# Mutations in a minibinder for a Pseudonocardiaceae zinc-finger domain-containing protein

The binder covered a mostly helical surface of a zinc-finger domain-containing protein from Pseudonocardiaceae, spanning a nonpolar patch near the N terminus and an arginine-rich area. All structures and binding outcomes came from prediction, and nothing was measured.

Target sequence: MKPEDIAETAWTRYRWRKVNTVHDQATECAGEVRHHTYRFYMPDSPRYERCVGLGWCSRCRRWQATMVHVPRAVDLPDPLAGLDPDQRDRLRRSEYALVRHLDRVDRRNAKP

Starting binder, 90 residues: MKLSEKEKVELFIIKLKVIIKFLKYALKKYDSKKFAKIFLAAYDSMEEVYDELMDSPKLSPKDYRELEKAWKEFEKELDRLIKEALRRSR

Computed backbone of the complex, before any changes:
């Protein structure tokens, strides 16, 4: 095994890595890309329709965040609704923390 | 004897330090291939506990901040170990 093979494996799995695009081109990863879109601004903000679209793969630990326009009338799911207010606030302030949380929820739901 | 949530956080932070010391020993003892396996197993184990604690509704805001601080320092120490492991492999 080459040294760079060991380093690549450890680095790829060890840390979540923010990227521009998760798996939208020919890649070596066959993992499923998950998505979640959420409101960043308060409902009274003129920017309320500027949402964050998260994408991530739990296999290679790559994730992305993009701006997504979502009309004001569209009701977005809130997977954080059951959490304590302080936890919701903490997760909404950090795309990284939110991605990690959503990934854990998906993995727990995928293991019956 | 049931541990309080604060005690769980304190013990976890101590365990992170113990794991770093163990990984420093393992880095000296094993080749890079075996070290990488040991490193990833240790990280996965600690990450699972960290995530469980961070998802707990019973922690105070101070406990969350202490956990996040300790976790960031842990990852910084792990980066140093990976860098050293790669240097030795050349």
């Amino acid at each position: 095994m080459k040294p760079e093979d060991i380093a690549e494996t450890a680095w790829t799995r060890y840390r979540w890595r923010k990227v521009n695009t998760v798996h939208d081109q020919a890649t070596e990863c066959a993992g499923e890309v998950r998505h979640h879109t959420y409101r960043f601004y308060m409902p009274d903000s003129p920017r309320y329709e500027r949402c964050v679209g998260l994408g991530w793969c739990s296999r290679c630990r790559r994730w992305q965040a993009t701006m997504v326009h979502v009309p004001r009338a569209v009701d977005l799911p809130d997977p954080l609704a059951g959490l304590d207010p302080d936890q919701r606030d903490r997760l909404r302030r950090s795309e990284y923390a939110l991605v990690r949380h959503l990934d854990r929820v998906d993995r727990r739901n995928a293991k019956p | 004897m049931k541990l309080s949530e604060k005690e769980k956080v304190e013990l976890f932070i101590i365990k992170l330090k113990v794991i770093i010391k163990f990984l420093k020993y393992a880095l000296k003892k094993y080749d890079s291939k075996k070290f990488a396996k040991i490193f990833l197993a240790a990280y996965d184990s600690m990450e699972e506990v960290y995530d469980e604690l961070m998802d707990s509704p019973k922690l105070s805001p101070k406990d969350y901040r202490e956990l996040e601080k300790a976790w960031k320092e842990f990852e910084k120490e792990l980066d140093r170990l990976i860098k050293e492991a790669l240097r030795r492999s050349r």

Initially, the binder's second and third helices closed around target Tyr14, while acidic side chains on the second faced target Arg61, Arg100, Arg104 and Arg108. Each mutant was compared with the parent, the best design up to that point. All mutations were in the binder.

## Glutamate 47 to lysine, aspartate 79 to tryptophan

This mutant was predicted to bind far worse and had no reliable placement on the target. Glu47 in helix 2 had formed salt bridges with target Arg61 and Arg100, and Asp79 in helix 3 had bonded to target Tyr14 and Arg15. Lysine probably repelled the arginines, and tryptophan could not replace a salt bridge.

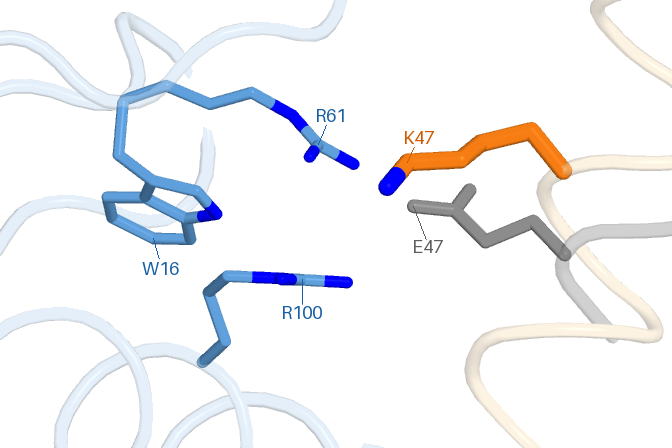
Glutamate 47 to lysine near target Trp16, Arg61 and Arg100, with the old side chain gray, the new orange and the target's residues blue. Each close-up shows one of several predicted models, with close polar atoms joined by dashes; the description keeps to bonds found in a majority of the models.

## Tyrosine 43 to phenylalanine, glutamate 47 to alanine

Computed binding went down, and the binder's position was uncertain. Phenylalanine lacked the hydroxyl with which Tyr43, in helix 2, had bonded to the backbone of target Tyr14. Alanine removed the charge facing target Arg61 and Arg100. Either loss could have been responsible.

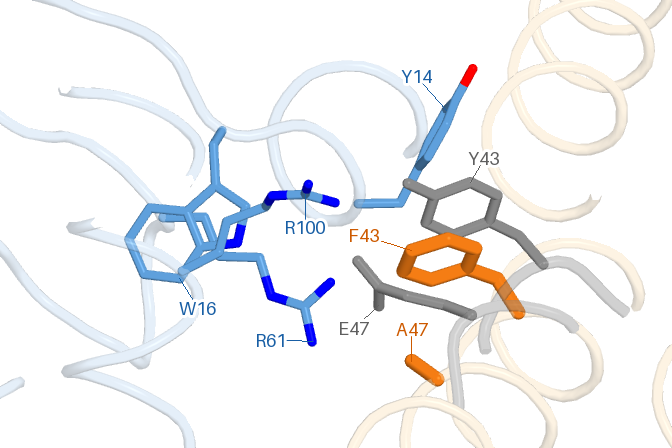
Tyrosine 43 to phenylalanine and glutamate 47 to alanine, with target Tyr14, Arg61 and Arg100.

## Glutamate 75 to leucine, leucine 78 to isoleucine

These helix 3 mutations left computed binding about level, and the parent stayed. Leu75 rested against target Tyr14 and Arg15, where glutamate had made little contact, and Ile78 still met target Tyr14. Lost polar links to target Gln87, Arg90 and Arg108 may have offset the added packing.

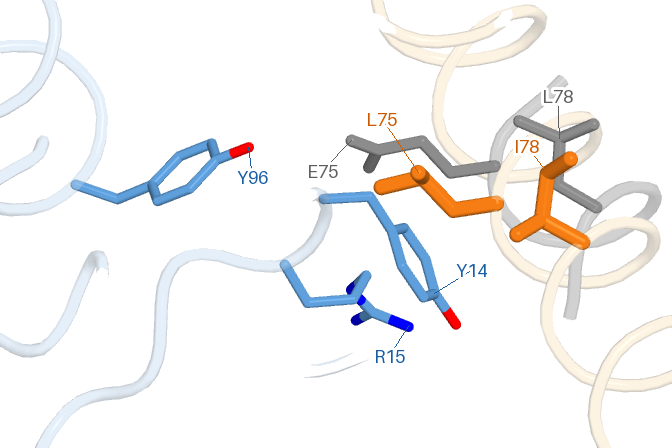
Glutamate 75 to leucine and leucine 78 to isoleucine, with target Tyr14, Arg15 and Tyr96.

## Aspartate 44 to glutamate, proline 61 to asparagine

The mutant ranked better and became the parent. Pro61 in helix 3 had only grazed target Asp86, whereas the asparagine amide hydrogen-bonded to target Arg90. That arginine also exchanged a backbone bond with binder Met54 for one with Leu59. Position 44 in helix 2 had no lasting contact before or after, making Asn61 the likelier, though unproven, contributor.

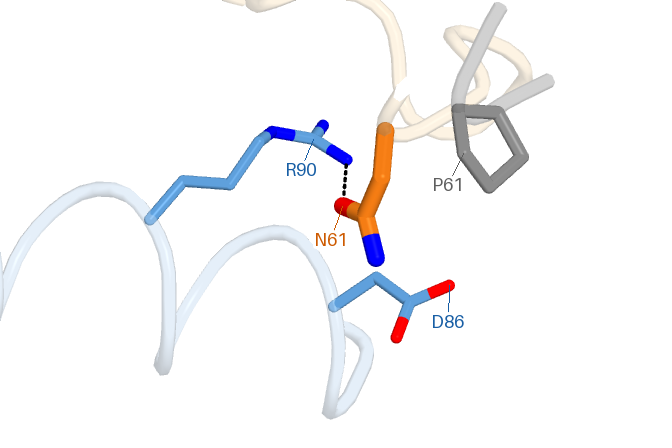
Proline 61 to asparagine, with target Asp86 and Arg90.

## Tyrosine 50 to tryptophan, aspartate 55 to arginine, tyrosine 64 to glutamate

Computed binding fell steeply, leaving no trustworthy model of the complex. In helix 2, Tyr50 had lain against target Arg100, and Asp55 had paired with target Arg104 and Arg108. Tyr64 in helix 3 had covered target Arg90. Charge reversal at 55 was a plausible cause, but both packing residues changed too.

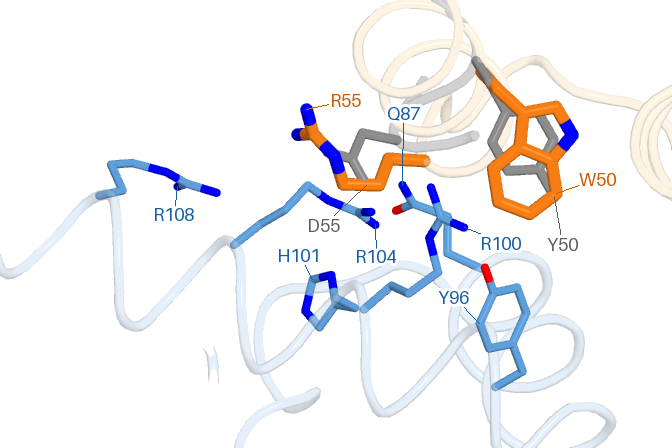
Aspartate 55 to arginine and tyrosine 50 to tryptophan, with target Arg100, Arg104 and Arg108.

## Proline 57 to arginine, glutamate 68 to lysine

This pair scored below the parent. Arg57, in a loop, lay against target Gln87, which proline had only brushed, while position 68 in helix 3 remained marginal to target Ser94. Binder Leu40 lost contact with target Tyr14. Added positive charge may have suited this basic area poorly.

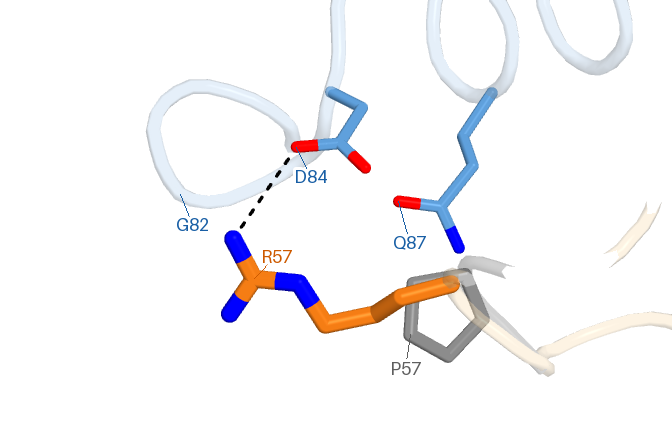
Proline 57 to arginine, with target Asp84 and Gln87.

## Tyrosine 43 to phenylalanine, serine 60 to aspartate

Predicted binding was worse. Phe43 stayed against target Tyr14 but lost the backbone hydrogen bond and the contact with target Arg15. Asp60, in the loop, made no stable contact where serine had skimmed target Arg90, and binder Leu59 and Asn61 lost their bonds to that arginine. Either site could explain the decline.

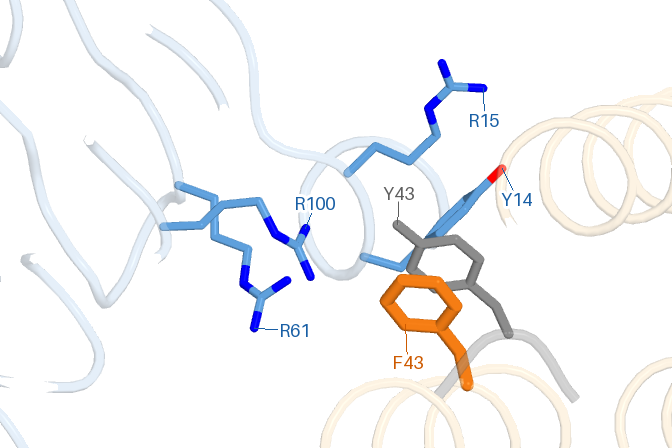
Tyrosine 43 to phenylalanine, with target Tyr14 and Arg15.

## Phenylalanine 39 to tyrosine, glutamate 47 to glutamine, aspartate 55 to leucine

These helix 2 mutations were computed to be highly unfavorable, and no dependable binding mode emerged. Phe39 had contacted target Tyr14. Neutral side chains at 47 and 55 could not form the parent's salt bridges to target Arg61, Arg100, Arg104 and Arg108, which probably mattered more than the hydroxyl added at 39.

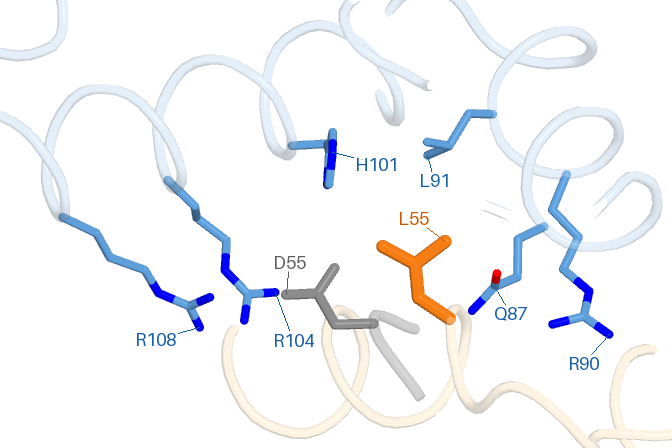
Aspartate 55 to leucine, with target Gln87, Arg104 and Arg108.

## Alanine 36 to valine, phenylalanine 39 to leucine, tyrosine 43 to leucine

The mutant ranked worse. Along helix 2, Val36 lost alanine's contact with target Ile6, Leu39 no longer reached target Tyr14, and Leu43 kept only its packing on Tyr14. Binder Asp79 also lost its hydrogen bond to that tyrosine. Together, the new aliphatic side chains apparently fitted the patch less closely.

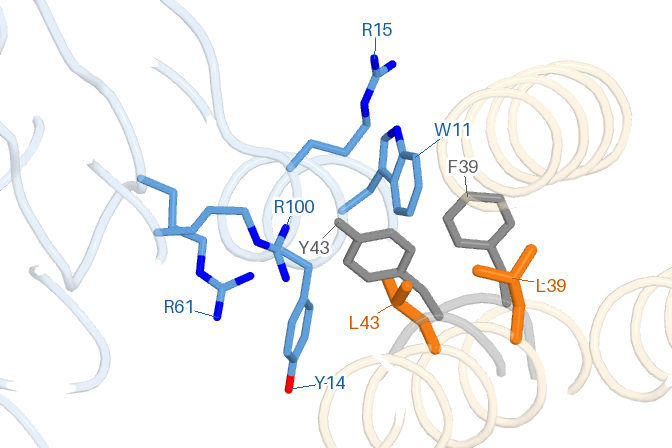
Tyrosine 43 and phenylalanine 39 each to leucine, with target Trp11, Tyr14 and Arg15.

## Phenylalanine 39 to methionine, glutamate 68 to threonine

Computed binding went up, and both mutations were carried forward. Met39 only skimmed target Ala10 and Tyr14, Thr68 had no persistent contact, and binder Tyr43 lost its bond to the target backbone. Binder Leu86 newly met target Trp11, but the contacts did not clearly explain the gain.

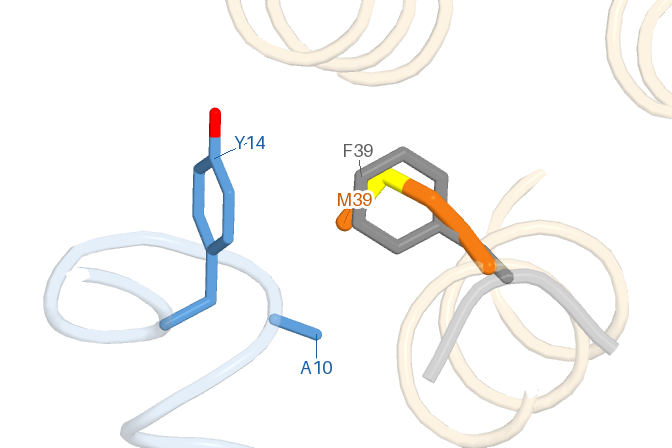
Phenylalanine 39 to methionine, with target Ala10 and Tyr14.

## Leucine 40 to tryptophan, tyrosine 43 to aspartate, aspartate 79 to glutamate

This combination was predicted to bind worse. Trp40 in helix 2 spread from target Tyr14 onto Ala10 and Arg13, but Asp43 lost contact with target Arg15. Glu79 kept the Arg15 salt bridge and touched target Trp11, while giving up bonds to target Tyr14 and Arg17. The extra bulk seemingly could not compensate for the disturbed polar network.

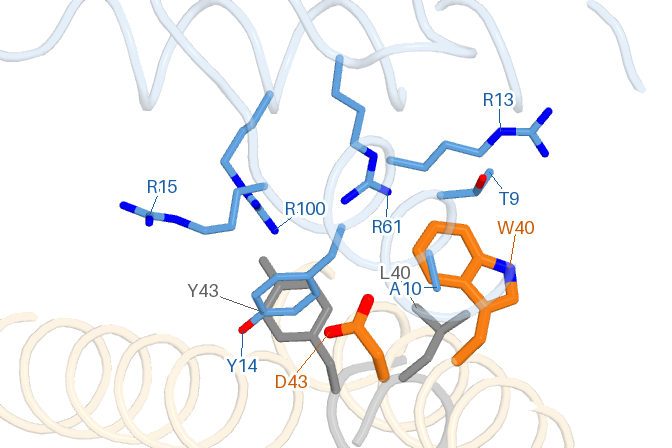
Leucine 40 to tryptophan and tyrosine 43 to aspartate, with target Ala10, Arg13, Tyr14 and Arg15.

## Lysine 33 to glutamate, leucine 86 to lysine

Computed binding hardly moved, so neither mutation was kept. Glu33 in helix 2 gained contact with target Pro3. Lys86 in helix 3 lay against target Trp11 as leucine had, presumably through its hydrocarbon stem, without forming a salt bridge.

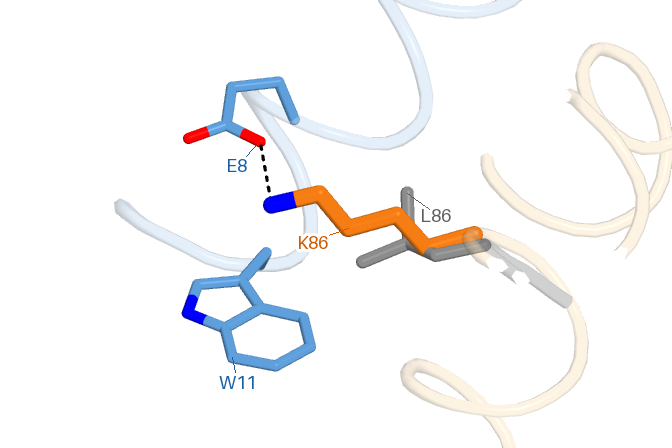
Leucine 86 to lysine, with target Glu8 and Trp11.

## Leucine 40 to isoleucine, isoleucine 82 to valine, leucine 86 to lysine

This mutant scored above the parent and replaced it. Ile40 extended its packing from target Tyr14 to Ala10 and Trp11, and Val82 in helix 3 added target Ala7 and Glu8 to its Trp11 contact. Lys86 now formed salt bridges with target Asp5 and Glu8, and binder Glu44 hydrogen-bonded to target Tyr14. Since Lys86 had formed no such bridges in the previous mutant, repacking at 40 and 82 may have brought it within reach.

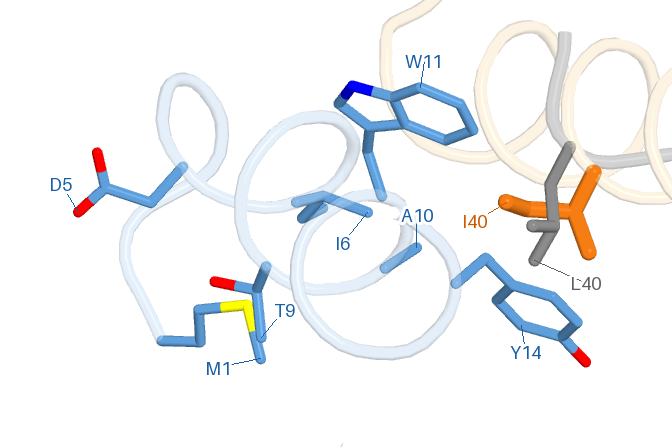
Leucine 40 to isoleucine, with target Ala10, Trp11 and Tyr14.

## Alanine 36 to glutamate, aspartate 51 to glutamate

These helix 2 mutations were computed to be unfavorable despite new polar contacts. Glu51 kept the bridges to target Arg100 and Arg104 and added Arg107. Glu36 traded packing on target Ile6 and Ala7 for hydrogen bonds to target Thr9 and nearby backbone. Binder Phe35 and Val82 also left Ala7, suggesting that the larger residue at 36 disturbed a close fit.

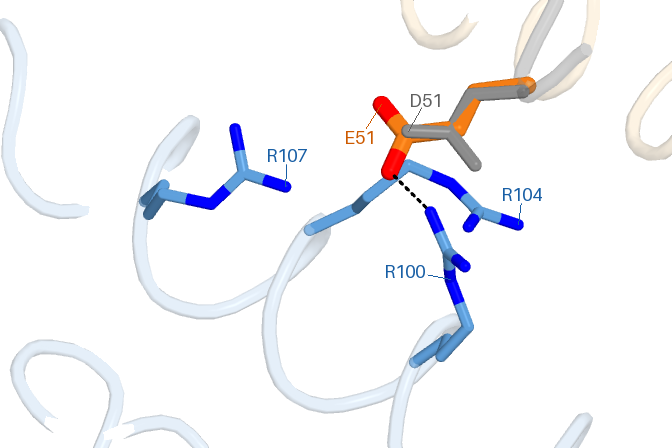
Aspartate 51 to glutamate, with target Arg100, Arg104 and Arg107.

## Threonine 68 to glutamate, lysine 72 to leucine

The mutant ranked about level with the parent, which was retained. Neither helix 3 position had held a steady contact before. Glu68 only grazed target Ser94 and Ala97, while Leu72 packed against target Tyr96. Binder Trp71 lost its hold on that tyrosine, so one contact may simply have replaced another.

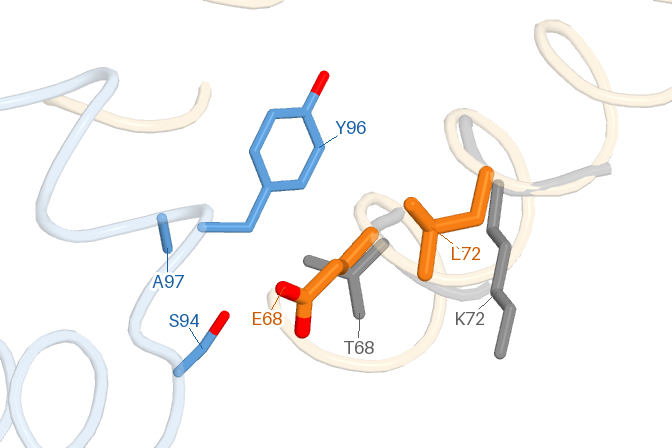
Threonine 68 to glutamate and lysine 72 to leucine, with target Ser94, Tyr96 and Ala97.

## Leucine 78 to histidine, lysine 86 to phenylalanine

Computed binding dropped sharply. His78 exchanged packing on target Trp11 for a hydrogen bond to target Arg15. Phe86 lay against target Pro3, Glu4 and Ala7 but could not pair with Asp5 and Glu8. Binder Phe35 and Ala36 shifted toward target Trp11, suggesting that the two mutations together unseated this end of the interface.

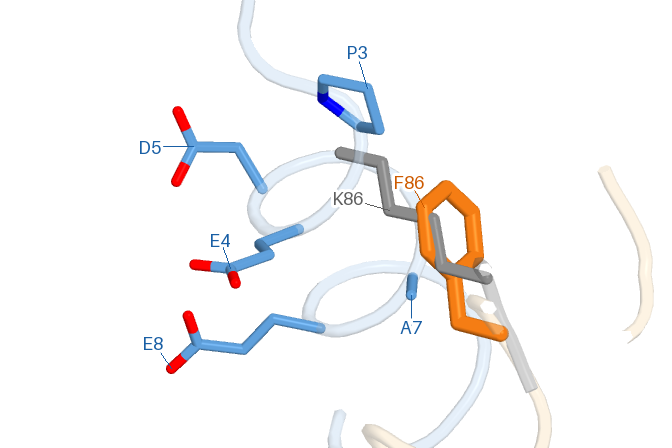
Lysine 86 to phenylalanine, with target Pro3, Glu4, Asp5, Ala7 and Glu8.

## Aspartate 31 to serine, lysine 33 to glutamate, lysine 72 to leucine

Predicted binding was essentially unchanged, and the parent stood. Loop position 31 made no lasting contact as either residue, and position 33 stayed at the fringe of target Ile6. Leu72 again took over packing on target Tyr96 from binder Trp71.

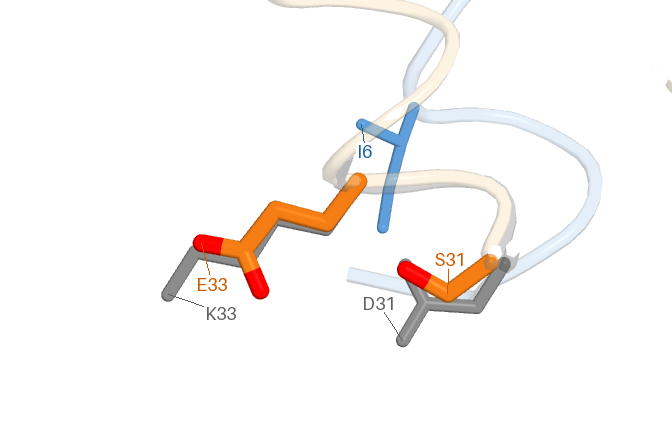
Lysine 33 to glutamate and aspartate 31 to serine, with target Ile6.

## Lysine 33 to glutamate, lysine 72 to leucine

This pair also scored about the same as the parent and was not adopted. Glu33 still only brushed target Ile6, and Leu72 replaced binder Trp71 in packing against target Tyr96. The match with the previous mutant suggested that Ser31 had contributed little.

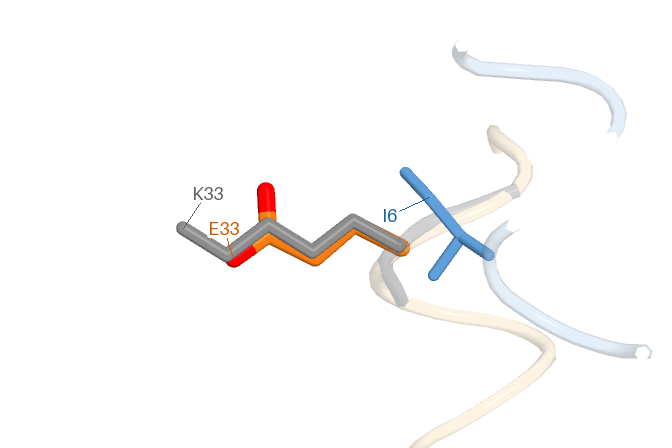
Lysine 33 to glutamate, with target Ile6.

## The final design

The best design carried Met39, Ile40, Glu44, Asn61, Thr68, Val82 and Lys86. It was predicted to bind far better than the starting binder, with a confidently modelled interface.

Final sequence: MKLSEKEKVELFIIKLKVIIKFLKYALKKYDSKKFAKIMIAAYESMEEVYDELMDSPKLSNKDYRELTKAWKEFEKELDRLVKEAKRRSR

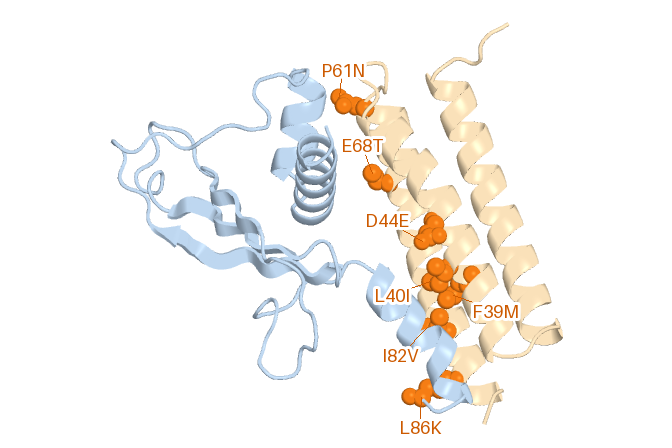
The final complex, with the target pale blue, the binder pale orange and side chains that differ from the start as orange spheres.

## What the predictions favored for this target

The predictions favored acidic binder residues at 47, 51 and 55, facing target Arg61, Arg100, Arg104 and Arg108, and Asp79 facing target Arg15 and Arg17. At target Arg90, they favored a hydrogen bond from binder Asn61, supported by the loop backbone and Tyr64.

The target patch of Ile6, Ala7, Ala10, Trp11 and Tyr14 was best covered by a small residue at binder position 36, aliphatic residues at 40, 78 and 82, and tyrosine at 43. In that setting, binder Lys86 complemented target Asp5 and Glu8. Mutations tried at binder positions 31, 33 and 72 made little computed difference.

The predictions argued most consistently against neutralizing or reversing the charge at 47 or 55, which always left the binder without a reliable placement. Mutants that replaced Tyr43 or enlarged Ala36 also always ranked worse. Each carried other mutations too, so these preferences remained inferences.